# An antibody Fv against UPF0434 protein Dret_0718

The starting design is an antibody Fv with no reliably predicted placement on its target, the bacterial UPF0434 protein Dret_0718. Every structure and outcome here is computed, not measured in a lab.

Target: MSINKELLDLLACPQCKGELEPTGAEDGLICHSCAVVYPVEDGIPVMLIDEAVSLSDWEAGKRRKHP

Starting design: VH: QVQLVQSGAEVKKPGSSVKVSCKASGGEESVKFLGWVRQAPGQGLEWVGSVRMKSDYANYARKFQGRVTITADKSSNIAYMELTSLRFEDTAVYYCARTGNVRDSESGSGGRIGMDVWGQGTTVTVSS VL: QSALTQPPSASGSPGQSVTISCTGTYNERYMPHWISWYQQHAGKVPKLMIFEVNQRASGVPDRFSGSKSGNTASLTVSGLQAEDEADYYCSSLDLRNIAHVFGGGTKLTVL

Computed backbone of the complex, before any changes:
Amino acid sequence: MSINKELLDLLACPQCKGELEPTGAEDGLICHSCAVVYPVEDGIPVMLIDEAVSLSDWEAGKRRKHP
Amino acid sequence: QVQLVQSGAEVKKPGSSVKVSCKASGGEESVKFLGWVRQAPGQGLEWVGSVRMKSDYANYARKFQGRVTITADKSSNIAYMELTSLRFEDTAVYYCARTGNVRDSESGSGGRIGMDVWGQGTTVTVSS
Amino acid sequence: QSALTQPPSASGSPGQSVTISCTGTYNERYMPHWISWYQQHAGKVPKLMIFEVNQRASGVPDRFSGSKSGNTASLTVSGLQAEDEADYYCSSLDLRNIAHVFGGGTKLTVL
């Protein structure tokens, strides 16, 4: 299990402060209200607005490239 | 408006245990998490652990794992911190504080992972 | 052994500005937006001054401001007053260990 449930209770969307839902693979945290996914890297959420991927892009398999 | 009132000072011997209480009043429904922070004389702030009041789920700093138990009684709005196998180094003021949940818009500034309401502190002295 | 490093002391004269740094040992991707700053006068309970990097808590004067660049957060106290003499702590959530972390504290002296 890559995402701790109690960590989810501490986190919110950095844009709207709404709830986050793990993706099925637990490689992202979905904000449905903002329609974005925040990537989870090595079990650590990347909670940066400018690193978020649109939900539609995420579902199409698109991901941000690491520099 | 919410206030956190802690139990009184304690003097304990090495090897014993201490249990400190923290009661929320005057807006206790806004208290979703209570954190415990200690400060040894002349030292900085150190997080000990936190508890989610609704579920009684606690999380602890690695340093205290195995010696600390943090619990919550949501019916009374009281959280407890128990520290066992006390050492001289555990002499400190122990604070409870409201720790927000960023998803909870009901708690105002406390929903931002800030400790915005603090108890008065409980001095625990470990002495032989 | 704090993951957040602060200078142990800072000083300034009344009316000047002082900046206190708080540097994480993680890359900036894991030092989240939830940097907080606390003020503690001698013998008093800590007081939340800044949360979410740059948001002032209720009742905090606007001469207190926060910012962040990379892994370093900063607290700036402008128009320094004698009452600002206190210890200042930064804090964040350590996402790797799911733990709240405090910096070691900075003693601000008003000359």

Binder residues carry H: (heavy) or L: (light), while target residues have no prefix. Numbering is sequential along each chain. Each mutant is built on and compared with the reference, the best design so far.

## H:R52→W + H:N101→S

H:R52 sits in CDR-H2 and H:N101 in CDR-H3, neither with assignable contacts. The predicted effect on the binder's hold: tighter. This mutant becomes the reference.

The Fv now settles with H:W52 against E6 and D9, while H:S101 has no lasting partner. The broad indole may suit this helix, though neither change is tested alone.

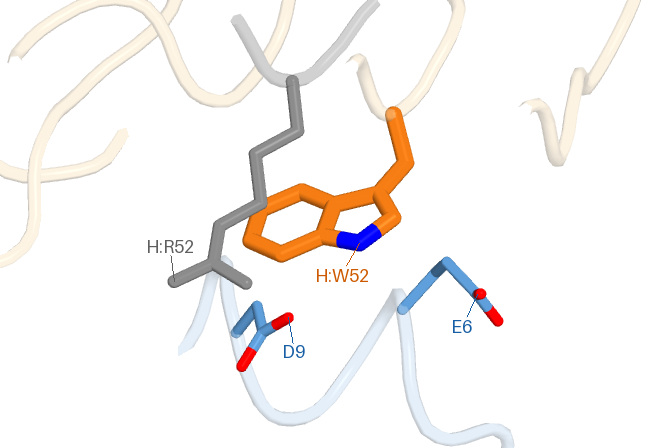
H:R52→W beside E6 and D9, with the old side chain gray, the new one orange and target residues blue. Dashes in these pictures mark polar contacts in a single prediction; the text follows the consensus of the predictions, so the two can differ.

## H:F33→T + H:R112→L + L:E52→D + L:L95→G

H:F33 rests on L10, and H:R112 touches L10 and A12 while hydrogen bonding to the L11 backbone. L:E52 forms a salt bridge with K17, and L:L95 meets M47. These substitutions reduce predicted affinity and are dropped.

No dependable placement remains. Stripping nonpolar cover from L10 and M47 is a plausible cause.

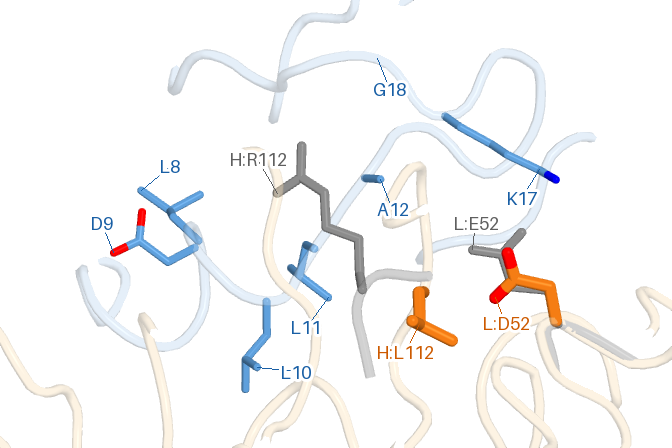
H:R112→L + L:E52→D overlaid on the reference pose, near L10, L11, A12 and K17.

## H:Y57→R + H:R112→S + L:R96→D + L:I98→N

H:Y57 lies against E6, H:R112 along L10 to A12, L:R96 against I44, and L:I98 against N4 and L7. The combination is computed to be strongly unfavorable and is discarded.

The Fv's position becomes uncertain. Short polar side chains in CDR-L3 may be poor partners for L7 and I44, but no single change can be blamed.

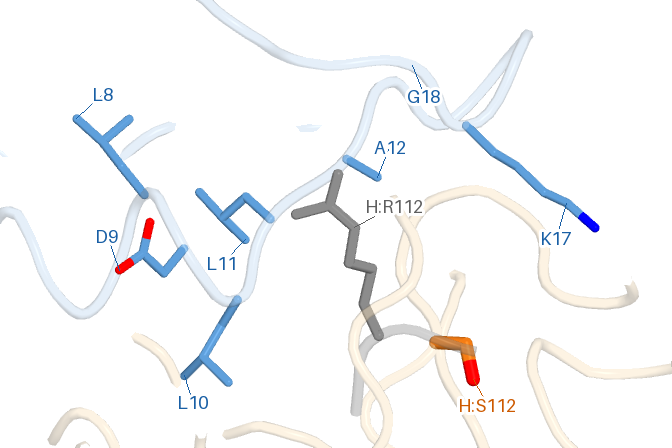
H:R112→S overlaid on the reference pose, near L10, L11 and A12.

## H:R112→P + L:L93→A

H:R112 runs along L10 to A12, while L:L93 only grazes L7 and L10. Modelled binding is worse than that of the reference, which stays.

The complex has no clear arrangement. Proline may distort CDR-H3, or alanine may leave a gap beside the target's leucines.

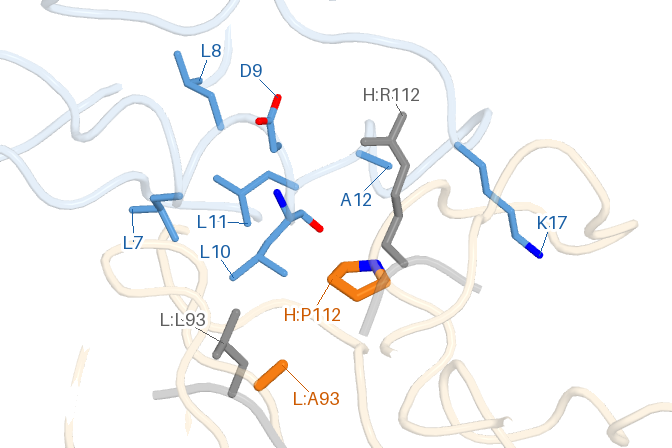
H:R112→P + L:L93→A overlaid on the reference pose, near L7, L10 and A12.

## H:R112→A + L:I98→V

These changes shorten the arginine beside L10 to A12 and the isoleucine on N4 and L7. The expected hold is neither tighter nor looser, so the reference stands.

H:A112 loses touch with the target, L:V98 keeps L7, and L:E52 stops packing against K17. Meanwhile H:V102 reaches L11 and A12, and H:R103 hydrogen bonds to the D9 backbone. The rest of CDR-H3 seems able to compensate, so losing H:R112 probably does not by itself explain the earlier setbacks.

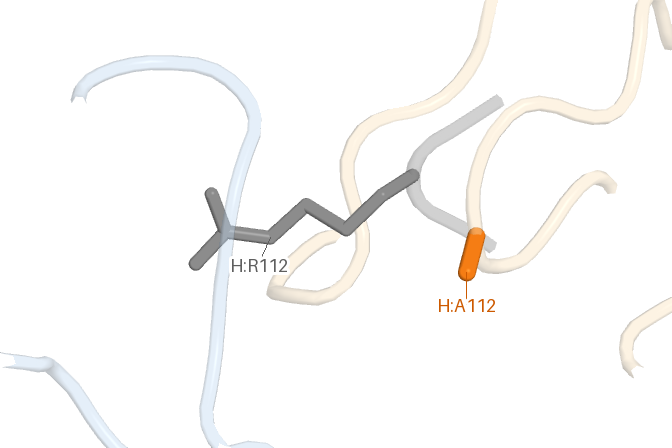
H:R112→A, with the reference binder overlaid on the mutant's pose.

## H:F33→A + H:T99→V + L:R29→K + L:I98→L

H:F33 covers L10, which H:T99 brushes, and L:I98 meets N4 and L7. L:R29 forms salt bridges with E41 and E51 and lies on V46 and L48, near the like-charged R64. The substitutions are neutral for predicted affinity and are not kept.

The Fv sits differently. H:V99 covers L10 as H:A33 recedes, L:L98 meets E6 and L7, and L:K29 disengages. The new pose may offset the lost salt bridges.

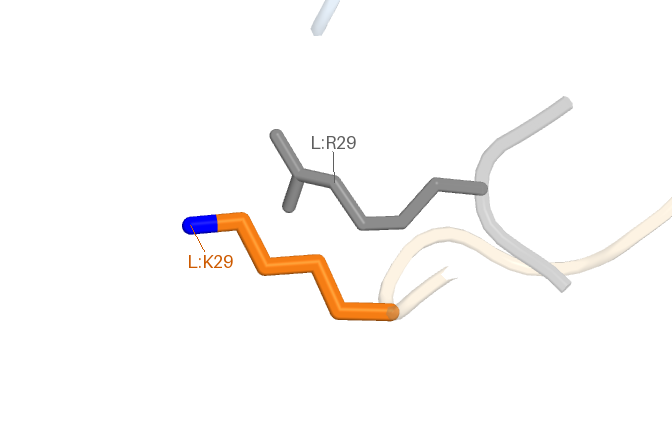
L:R29→K, with the reference binder overlaid on the mutant's pose.

## H:I113→L

H:I113, in CDR-H3, only skims L10. The change has no clear computed effect, and the reference stays.

H:L113 and H:W52 now press on L10, and H:V102 reaches L11 and A12, but H:R112 lets go of that stretch. Gains and losses appear to cancel.

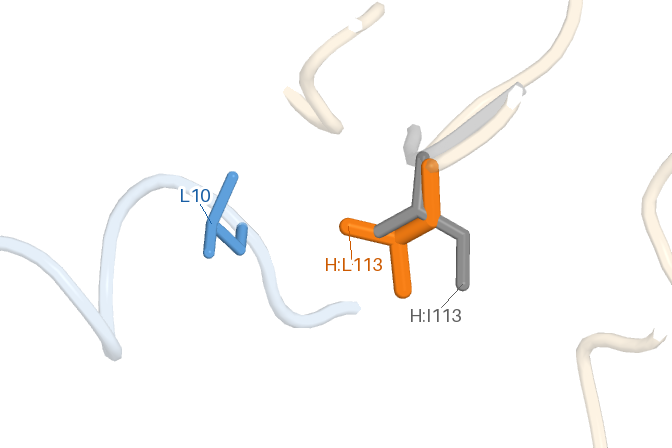
H:I113→L beside L10.

## H:I113→L + L:W34→Y + L:E52→I + L:Q55→E

H:I113 skims L10, and L:W34 rests on L11 and A12. In CDR-L2, L:E52 pairs with K17, which L:Q55 just reaches. Predicted binding is better than that of the reference, and all these changes carry forward.

H:L113 covers L10 as H:R112 leaves that stretch. L:Y34 contacts L11 and M47 and hydrogen bonds to the A12 backbone. L:I52 lies against P14 and K17, while L:E55 takes over the salt bridge. Since H:I113→L alone is neutral, the light-chain changes probably matter, adding nonpolar contact while still pairing the charge on K17.

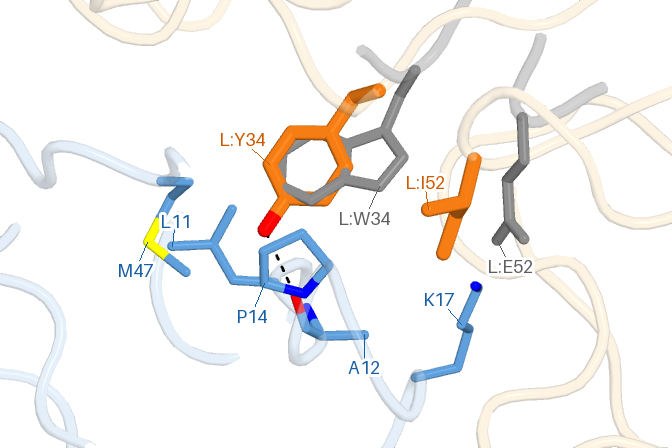
L:W34→Y + L:E52→I among L11, A12, P14, K17 and M47.

## H:S109→N + L:Y30→P

H:S109 has no regular target partner, and L:Y30, in CDR-L1, leans on I44. The modelled effect on the hold: about none. Neither change is kept.

H:N109 remains unengaged, L:P30 meets L48, and L:H33 gains a backbone-to-backbone hydrogen bond with M47. This looks like an even trade for the I44 contact.

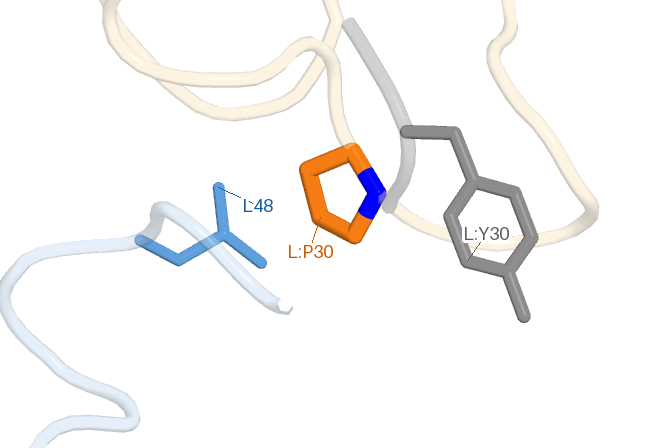
L:Y30→P near L48, with the reference binder overlaid on the mutant's pose.

## H:K32→R

H:K32, in CDR-H1, makes no persistent target contact. The substitution enhances predicted affinity and enters the reference.

H:R32 forms a salt bridge with D9, and H:L113 gains A12. The charge is unchanged, so arginine's longer reach and forked guanidinium group likely make the difference.

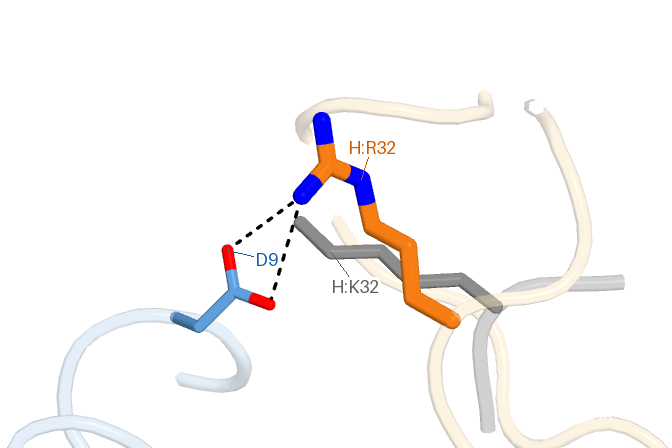
H:K32→R beside D9.

## L:R96→K

L:R96, in CDR-L3, lies against I44. The change is computed to be neither favorable nor unfavorable and is left out.

L:K96 still meets I44, though H:L113 loses A12. Either side chain's hydrocarbon stem can apparently serve this nonpolar contact.

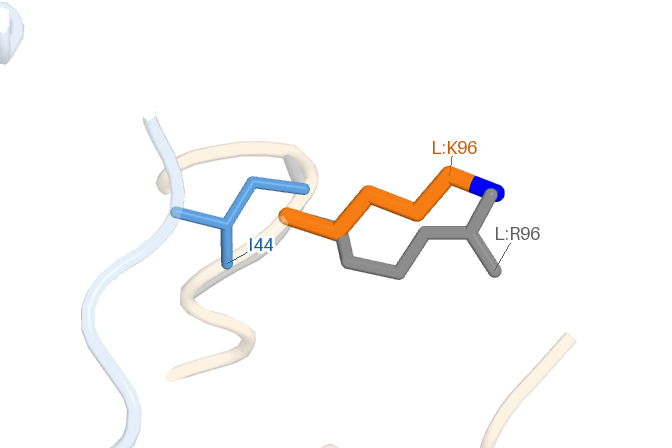
L:R96→K beside I44.

## H:Y57→S + H:V102→E + L:P32→E + L:H33→Q

H:Y57 touches E6, H:V102 touches G18 and E19, and L:P32 touches M47. L:H33 contacts P14, L48 and I49, hydrogen bonding to the I49 backbone. Expected binding is on par with that of the reference, which is retained.

H:S57, H:E102 and L:E32 make no lasting contacts, while L:Q33 meets M47 and L48. H:W52 trades its hydrogen bond to the E6 backbone for packing against L7 and L10, and L:Y30 gains V46. These nonpolar gains may balance the losses.

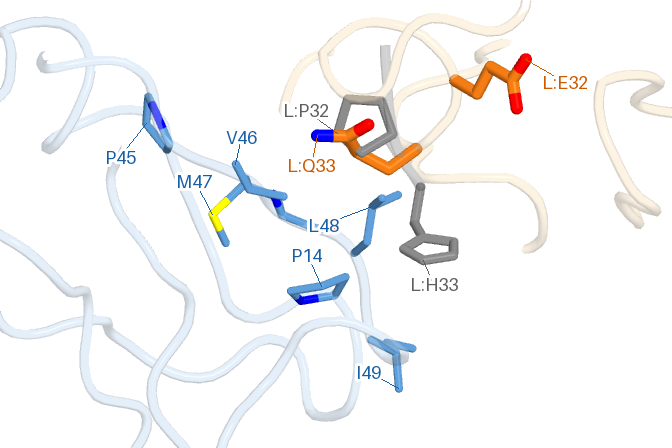
L:H33→Q + L:P32→E near P14, M47, L48 and I49.

## H:R103→K + H:R112→K + L:P32→F + L:Y34→L

H:R103 forms a salt bridge with D9, H:R112 now hydrogen bonds to the K17 backbone, and L:P32 meets M47. L:Y34 contacts L11, P14, M47 and the A12 backbone. The substitutions leave predicted affinity about level and are not adopted.

H:K103 moves to E19, H:K112 grazes K17, L:F32 disengages, and L:L34 keeps only L11. L:H33 also loses P14 and I49. New contacts from H:W52 to D9 and L10, and from the L:I52 backbone to K17, may compensate.

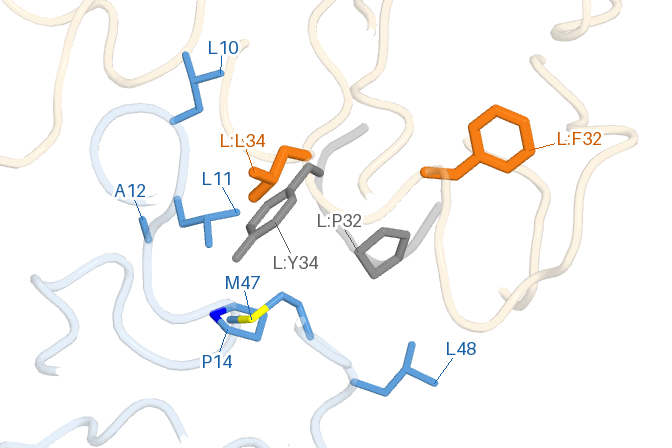
L:Y34→L + L:P32→F near L11, A12, P14 and M47.

## H:S101→Y

H:S101 lightly touches D9 and L10. The predicted effect on the hold: looser. Serine stays.

H:Y101 finds no stable partner, H:V102 leaves G18 and E19, and H:R103 loses its salt bridge with D9. The bulky ring probably pushes this part of CDR-H3 out of place.

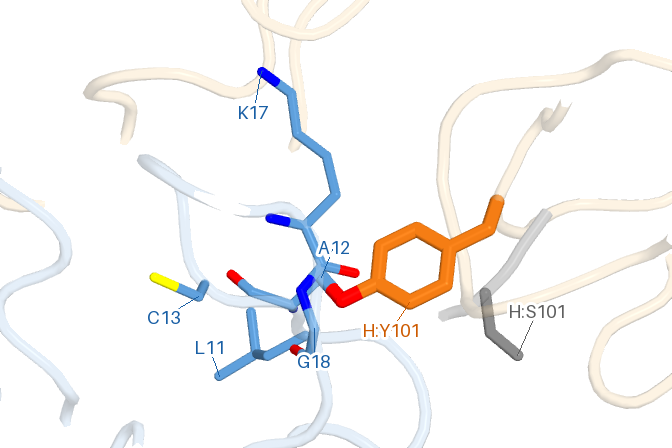
H:S101→Y near L11, A12, K17 and G18, with the reference binder overlaid on the mutant's pose.

## H:Y57→T

H:Y57, in CDR-H2, rests on E6. The change is computed to be favorable and is kept.

H:T57 hardly reaches E6, but H:W52 gains L7 and L10, and H:S101 settles on L10. The H:R32 salt bridge, the H:W52 hydrogen bond to E6 and the L:Y34 contact with P14 are lost. A smaller neighbor may free the tryptophan to reach the leucines, a shift also seen in the neutral mutant containing H:Y57→S.

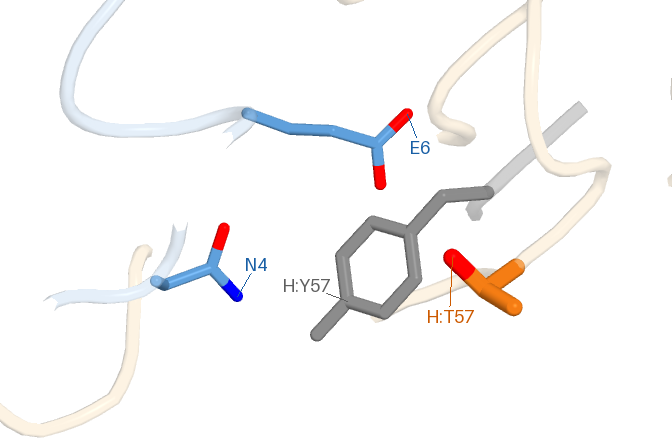
H:Y57→T near N4 and E6.

## H:K32→R + H:R52→W + H:Y57→T + H:N101→S + H:I113→L + L:W34→Y + L:E52→I + L:Q55→E

The best design overall carries these changes. It is predicted to bind far better than the start, with moderate confidence in the modelled interface.

Final design: VH: QVQLVQSGAEVKKPGSSVKVSCKASGGEESVRFLGWVRQAPGQGLEWVGSVWMKSDTANYARKFQGRVTITADKSSNIAYMELTSLRFEDTAVYYCARTGSVRDSESGSGGRLGMDVWGQGTTVTVSS VL: QSALTQPPSASGSPGQSVTISCTGTYNERYMPHYISWYQQHAGKVPKLMIFIVNERASGVPDRFSGSKSGNTASLTVSGLQAEDEADYYCSSLDLRNIAHVFGGGTKLTVL

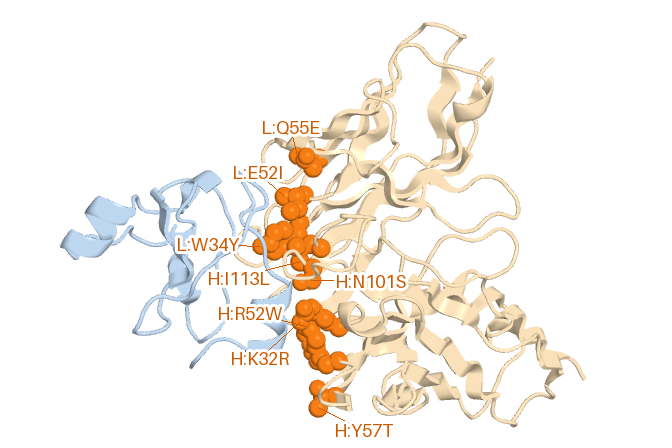
The final complex, with the target pale blue, the binder pale orange and side chains that differ from the start as orange spheres.

## What this target wants

The predictions favor nonpolar cover for L7, L10 and L11, supplied by aromatic H:F33 and H:W52 and aliphatic H:L113, L:L95 and L:I98. L:Y34 and L:I52 extend that cover to M47 and P14, with the tyrosine also hydrogen bonding to the A12 backbone.

Around this core, the favored design places arginines against acids: H:R103 at D9, and L:R29 at E41 and E51, although mutants lacking either can break even. Arginine is preferred to lysine at H:32, even though its salt bridge does not persist. Small side chains suit H:57 and H:101.

The predictions argue against a bulky ring at H:101. Less certainly, because those changes come in groups, they also discourage proline at H:112 and tiny or polar replacements for the nonpolar residues of CDR-L3.